The starting design is a 63-residue minibinder against a response regulator transcription factor from the Terrabacteria group. The target sequence may be just one domain of that protein.

Target: MGARILLVEDDPLIVESLTELLVCEGYSVATASTQRDAIERALGDGACRLVLLDISLADGNGFAVCSAVKAERPEVPVIFLTASDDEFNTVTGLTMGADDYVAKPFRPRELLARIAAALRRAQPERRALRLGPLAI

Starting design: SKNLSPAEKKAIVDDPVRKFIEHMKEQYAKYGPKSMSEAEKAAQIAEDAANYRDSLQHYYNKQ

A model of the two together, with the target as the first chain:
Amino acid sequence: MGARILLVEDDPLIVESLTELLVCEGYSVATASTQRDAIERALGDGACRLVLLDISLADGNGFAVCSAVKAERPEVPVIFLTASDDEFNTVTGLTMGADDYVAKPFRPRELLARIAAALRRAQPERRALRLGPLAI
Amino acid sequence: SKNLSPAEKKAIVDDPVRKFIEHMKEQYAKYGPKSMSEAEKAAQIAEDAANYRDSLQHYYNKQ
Repeated sequence: MGARILLVEDDPLIVESLTELLVCEGYSVATASTQRDAIERALGDGACRLVLLDISLADGNGFAVCSAVKAERPEVPVIFLTASDDEFNTVTGLTMGADDYVAKPFRPRELLARIAAALRRAQPERRALRLGPLAI
Repeated sequence: SKNLSPAEKKAIVDDPVRKFIEHMKEQYAKYGPKSMSEAEKAAQIAEDAANYRDSLQHYYNKQ
């Protein structure tokens, strides 16, 4: 089974197209369309390996979801889907611990490459290798 | 239900690819750079749709 991705998005056109793209690449996909549901699924599902997250949600915002995930499961990478690079850069990236962002309209190959890169960086074995320099 | 024939596996991707193209056109209309020409948008969508079709075809060929 491929990695479990939580897709947080309330636009059904985006949900449908991204779910098909990700399943086709071998990922398992869960979806949430609200801030509350996203937090519950991200923190209640120990299998969640990455959160793909729209900043704008009808009942809240994606920054709140990112903050909650990073507080409780900092090892889970979060990638934002955003309508504006400037909004992401001015408000959230460095202070929230987000791992990456993708502007809409997204290119499928770019999105998939960023997901794979974030998952590679989050692997425990890769982190362990970077933490173990030889101490003499 | 029945296993898909090779012809059915090839045809099964047509509707998802058509929907993908419609979704991408909407995304470019809503979010695309104002400076991007309609020809440039169409070329990027066509490239991405062809790649998406190939990925779907590999998925269904594996079963």

Two binder helices form the interface. Helix 1 lies against the target's Leu13, Glu16 and Ser17 and reaches its Lys104–Arg107 loop. Helix 2 runs from target Arg107, Pro108 and Arg109 across to Leu21, Cys24 and Glu25.

All structures and binding effects here are computed, not measured, and may be mistaken. Each mutant makes one substitution in the binder and is compared with the parent sequence, the best design up to that point.

## Mutant 1: Gln27 to Glu

Gln27, in helix 1, rests on target Pro105 and Phe106. For the Glu variant, the predicted strength of binding shrinks. Glu only grazes target Ile14, Lys104 and Pro105, which suggests that the neutral amide fits this loop better than a carboxylate.

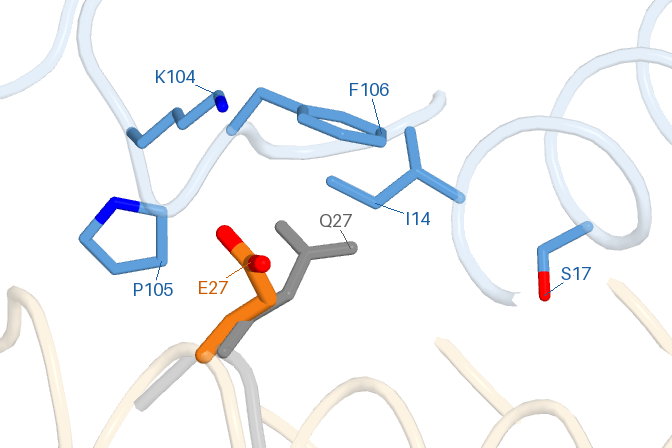
Gln27 to Glu near target Ile14, Lys104, Pro105 and Phe106, with the old side chain gray, the new one orange and target residues blue. Here and below, any dashes link polar atoms that lie close in one sampled model; only those that persist from model to model count as bonds in the text.

## Mutant 2: Tyr31 to Glu

Tyr31, in helix 1, lies against target Ala83 and Lys104. Against the target, Glu is predicted to make for a far worse binder. The mutant cannot be placed reliably, probably because a smaller, charged side chain cannot replace the ring's broad surface.

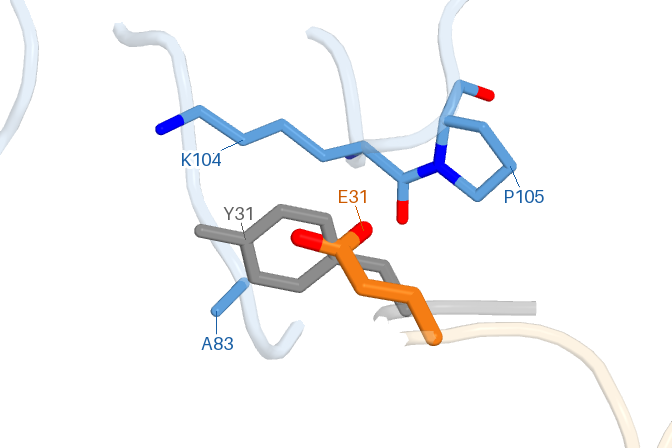
Tyr31 to Glu, overlaid on the parent's pose, with target Ala83, Lys104 and Pro105.

## Mutant 3: Pro16 to His

Pro16, in helix 1, has no steady contact with the target. The model gives essentially unaltered binding for His. The new ring hydrogen-bonds to target Glu20, but binder Gln27 loses target Phe106, so gain and loss may cancel. The parent keeps Pro.

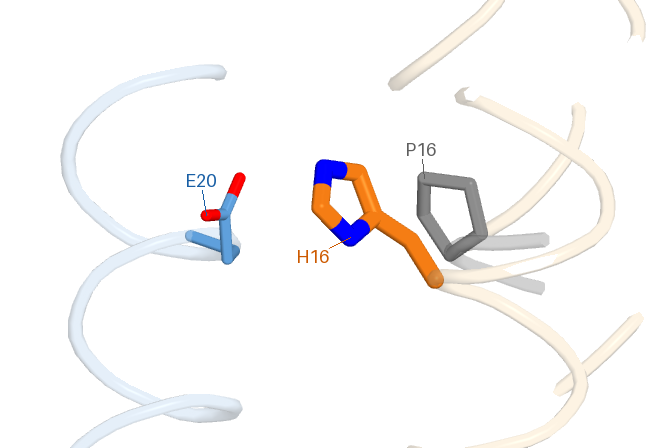
Pro16 to His beside target Glu20.

## Mutant 4: Tyr28 to Phe

Tyr28, in helix 1, covers target Pro105. In the prediction, the Phe variant binds less strongly than the parent sequence. Phe still covers the proline, so the missing hydroxyl seems to matter, though the contacts do not show why.

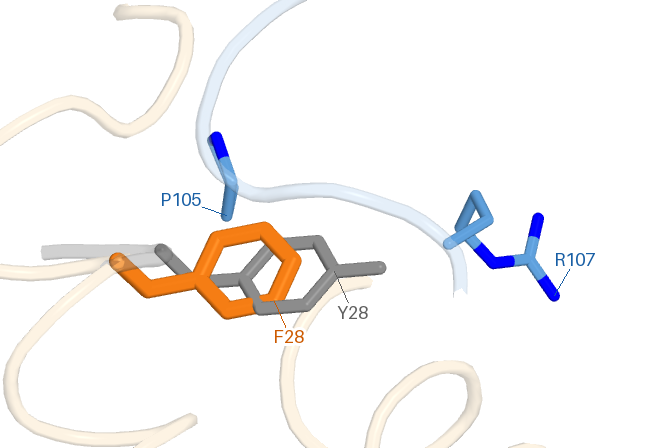
Tyr28 to Phe with target Pro105 and Arg107.

## Mutant 5: Asp48 to Ser

Asp48, in helix 2, touches target Arg107 and Pro108 and forms a salt bridge with the arginine. For Ser, the model expects binding to rise sharply, and this mutant becomes the parent sequence.

Ser keeps only Pro108. Binder Phe20 and Met24 now reach target Phe106, and Phe20 also meets target Ser17, while binder His23, Gln27 and Gln44 each lose a contact. A small, neutral residue probably lets the nonpolar surfaces settle together, which could outweigh the salt bridge.

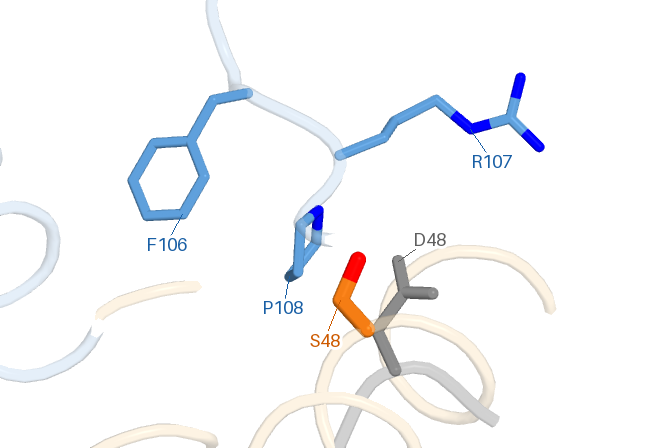
Asp48 to Ser with target Phe106, Arg107 and Pro108.

## Mutant 6: Glu47 to Phe

Glu47, in helix 2, now only brushes target Arg107. For the Phe variant, computed binding strength drops steeply, and no dependable complex emerges. So light a contact hardly explains this, though an acid may suit the nearby arginines better than a bulky ring.

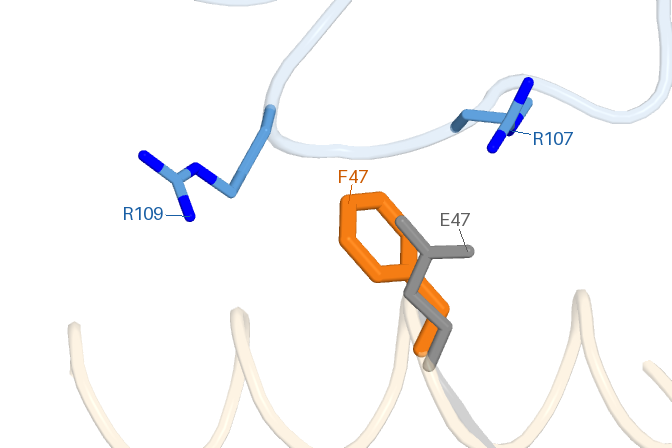
Glu47 to Phe, overlaid on the parent's pose, with target Arg107 and Arg109.

## Mutant 7: Glu26 to Val

Glu26, in helix 1, leans on target Leu13. Val makes for a worse predicted binder. It keeps that contact, while binder Tyr52 gains a hydrogen bond to target Glu20 and binder Ser55 loosens against target Glu25. These shifts offer no clear cause, but valine's lower helix propensity may contribute.

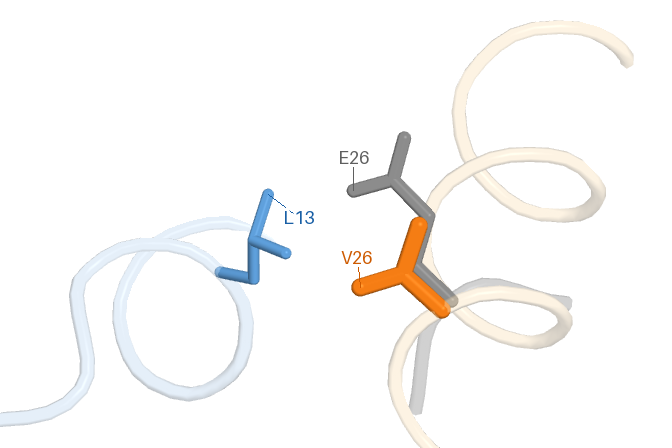
Glu26 to Val beside target Leu13.

## Mutant 8: His23 to Val

His23, in helix 1, touches target Leu13 and Glu16. The model's output for Val is improved binding, and the substitution joins Ser48 in the parent sequence.

Val touches only Leu13. Binder Tyr31 gains contact with target Ala83, and binder Tyr52 hydrogen-bonds to the backbone of target Ser17. A compact nonpolar side chain seems to seat the binder better, even though binder Phe20, Glu26 and Gln27 each lose a contact and Glu26 nears the like-charged target Asp11.

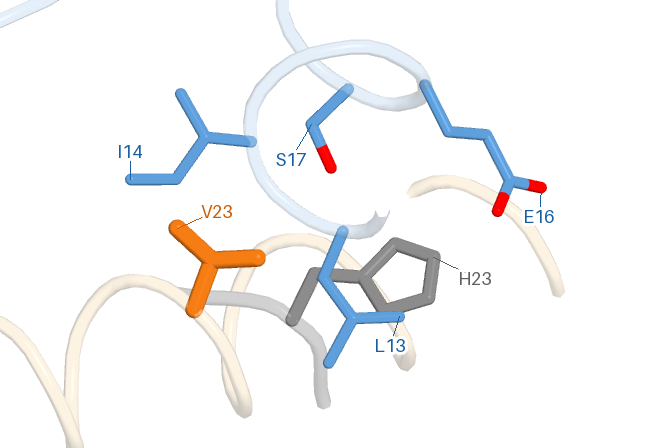
His23 to Val with target Leu13, Ile14, Glu16 and Ser17.

## Mutant 9: Phe20 to Gly

Phe20, in helix 1, nestles against target Phe106 and Pro108. The Gly variant appears, by calculation, to bind far less strongly than the parent, and its position on the target is uncertain. Glycine likely empties a hydrophobic site and weakens the helix too.

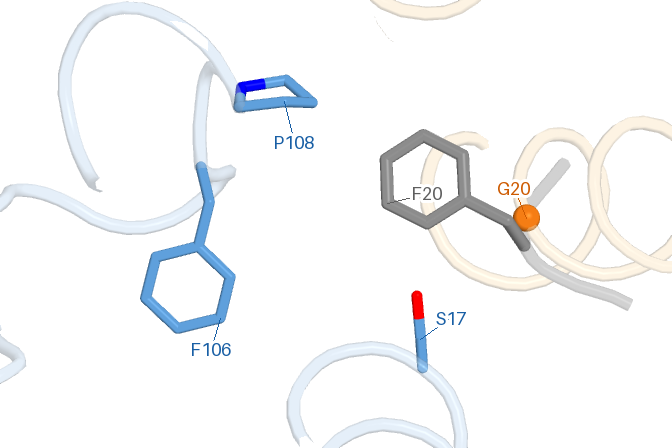
Phe20 to Gly with target Ser17, Phe106 and Pro108.

## Mutant 10: Val23 to Ile

Val23 sits against target Leu13. For Ile, the model expects binding to fall steeply and finds no convincing placement. Ile adds just one carbon, so with the larger His also behind Val, space here appears tight.

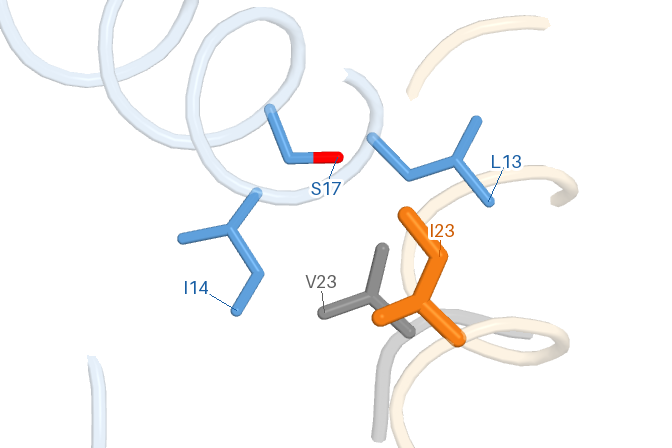
Val23 to Ile, overlaid on the parent's pose, with target Leu13, Ile14 and Ser17.

## Mutant 11: Ser48 to Asp

Ser48 touches target Pro108. With Asp restored, the predicted strength of binding shrinks greatly. The salt bridge to target Arg107 returns, but binder Phe20, Tyr31 and Tyr52 lose contact with target Phe106, Pro105 and Ser17, respectively. Asp again seems to form its ion pair at the expense of the wider fit.

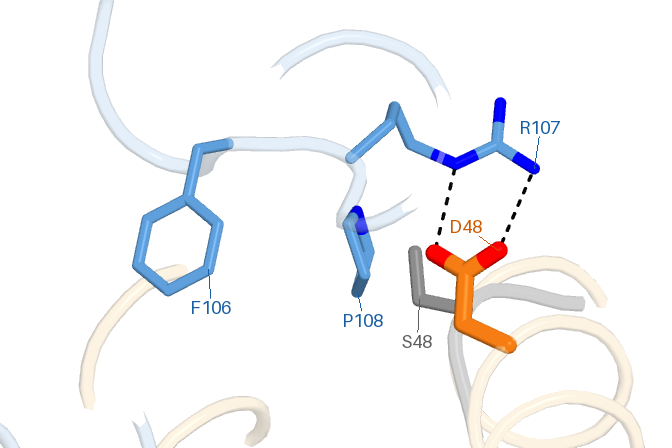
Ser48 to Asp with target Phe106, Arg107 and Pro108.

## Mutant 12: Tyr28 to Leu

Tyr28 still covers target Pro105. Leu makes for a worse binder in the model. It reaches the proline, but binder Tyr31 loses that residue and binder Ser48 loses target Pro108. As with Phe, nonpolar contact alone seems unable to replace the full tyrosine.

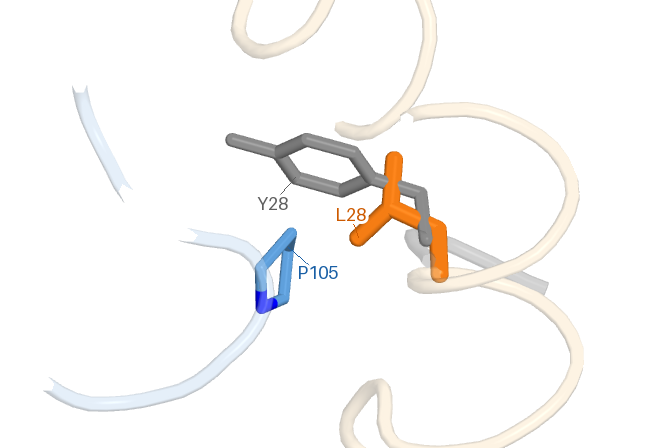
Tyr28 to Leu beside target Pro105.

## Mutant 13: Ser55 to Lys

Ser55, in helix 2, hydrogen-bonds to target Glu25. Modelled binding for Lys is essentially unaltered, and Ser stays. Lys forms a salt bridge with Glu25 and lies along target Leu21 and Leu112. The cost of fixing a long, flexible chain in place may offset these gains.

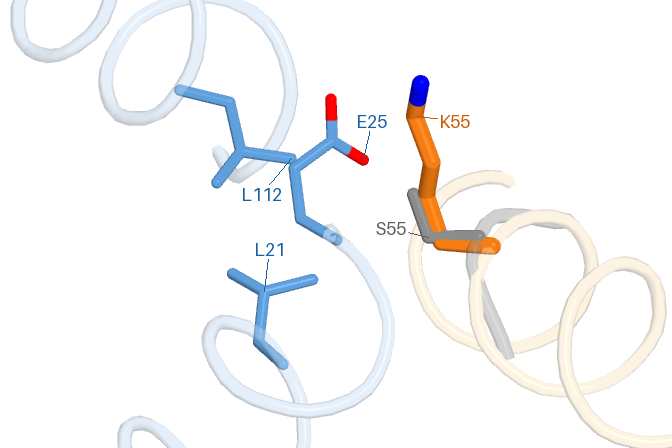
Ser55 to Lys with target Leu21, Glu25 and Leu112.

## Mutant 14: Asn51 to His

Asn51, in helix 2, rests against target Arg109. The His variant is predicted to bind about as strongly as the parent sequence, which keeps Asn. His makes the same contact, suggesting that either polar side chain serves.

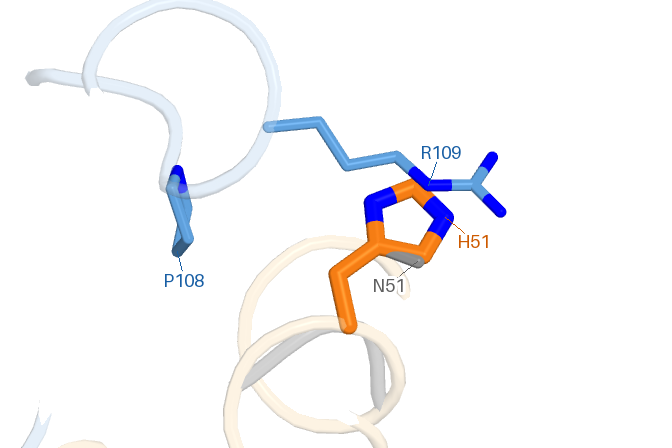
Asn51 to His with target Pro108 and Arg109.

## Mutant 15: Tyr59 to Val

Tyr59, late in helix 2, lies over target Cys24. For Val, the model expects binding to fall sharply and cannot settle on a complex. Val is probably too short to cover the cysteine and secure this end of the interface.

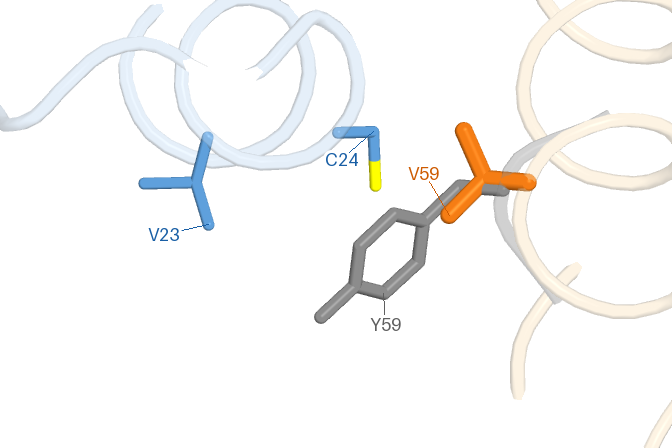
Tyr59 to Val, overlaid on the parent's pose, with target Val23 and Cys24.

## Mutant 16: Gln27 to Ile

Gln27 now contacts target Pro105. For the Ile variant, expected binding strength drops greatly. The binder shifts to a different pose, with Ile against target Phe88, Val91 and Thr92. Since Glu also loses ground, the original site seems to prefer a side chain that is polar but uncharged.

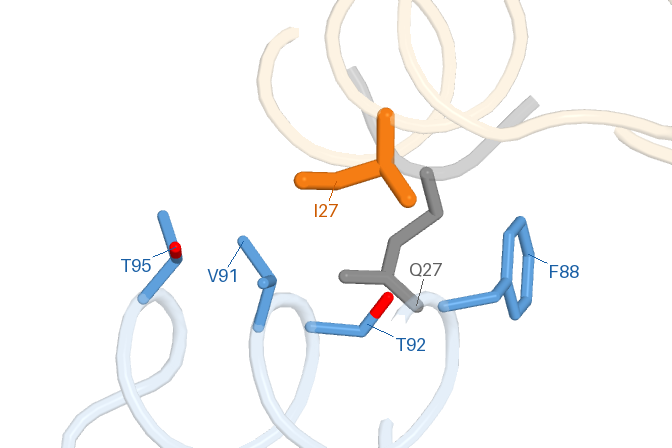
Gln27 to Ile, with the parent overlaid on the new pose, near target Phe88, Val91, Thr92 and Thr95.

## Mutant 17: Tyr52 to Leu

Tyr52, in helix 2, touches target Ser17 and Leu21 and hydrogen-bonds to the Ser17 backbone. Leu makes for a far worse predicted binder. The pose changes, leaving Leu at target Ala64. Losing both ring and hydroxyl likely removes an anchor for the original arrangement.

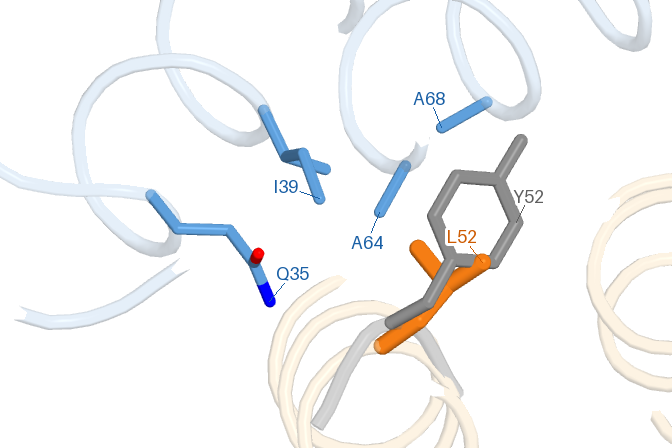
Tyr52 to Leu, with the parent overlaid on the new pose, near target Gln35, Ile39, Ala64 and Ala68.

## Mutant 18: Pro16 to His

In the parent carrying Val23 and Ser48, Pro16 just grazes target Glu20. The model's output for His is improved binding, and the substitution is kept.

His rests against Glu20. Binder Lys19 and Val23 gain target Leu13 and Ile14, respectively, and binder Asn51 hydrogen-bonds to target Arg109, while binder Leu56 loses target Leu21. The same substitution is neutral in the starting design, so its benefit probably depends on the fit created by the intervening changes.

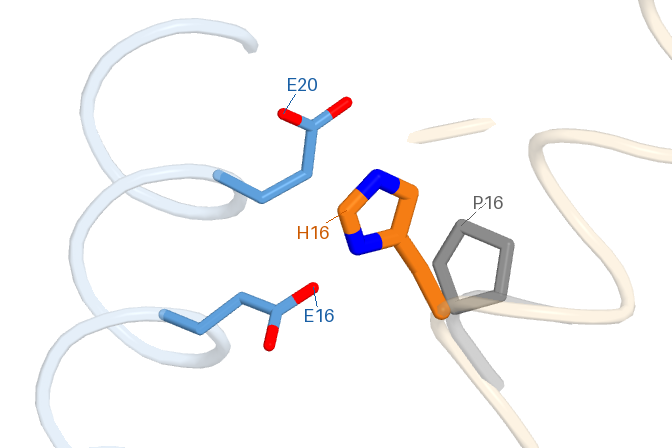
Pro16 to His with target Glu16 and Glu20.

## The final design

The best design combines Pro16 to His, His23 to Val and Asp48 to Ser. It is predicted to bind far better than the starting design, with a confidently modelled interface.

Final sequence: SKNLSPAEKKAIVDDHVRKFIEVMKEQYAKYGPKSMSEAEKAAQIAESAANYRDSLQHYYNKQ

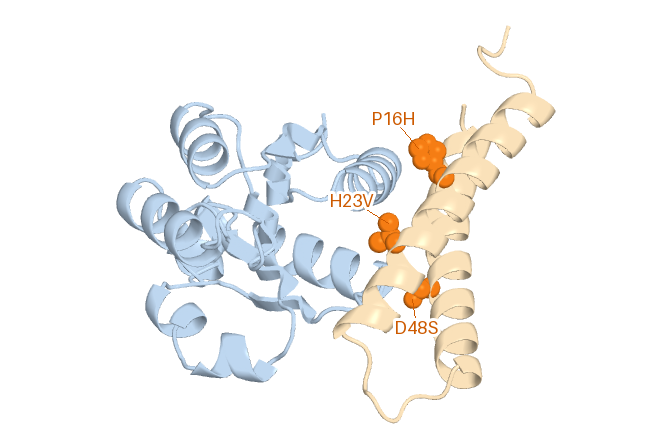
The final complex, with the target pale blue, the binder pale orange and the side chains that differ from the start as orange spheres.

## What this target wants

The predictions favor aromatic side chains at five binder positions: Phe20 against target Phe106 and Pro108, Tyr28 and Tyr31 around target Pro105, Tyr52 at target Ser17 and Leu21, and Tyr59 over target Cys24. Every replacement tried at these positions lowers predicted binding.

Among them, the binder does best with compact residues: Val23 against target Leu13, Ile14 and Phe106, and Ser48 against target Pro108. Binder position 27 favors Gln, which in the final model hydrogen-bonds to the backbone of target Phe106. With Val23 and Ser48 present, His16 is favored beside target Glu20. Binder positions 51 and 55 accept the polar alternatives tried.

The predictions argue against anything larger than Val at binder position 23, against trading binder Glu26 for Val or Glu47 for Phe, and against Asp at position 48, despite its salt bridge to target Arg107.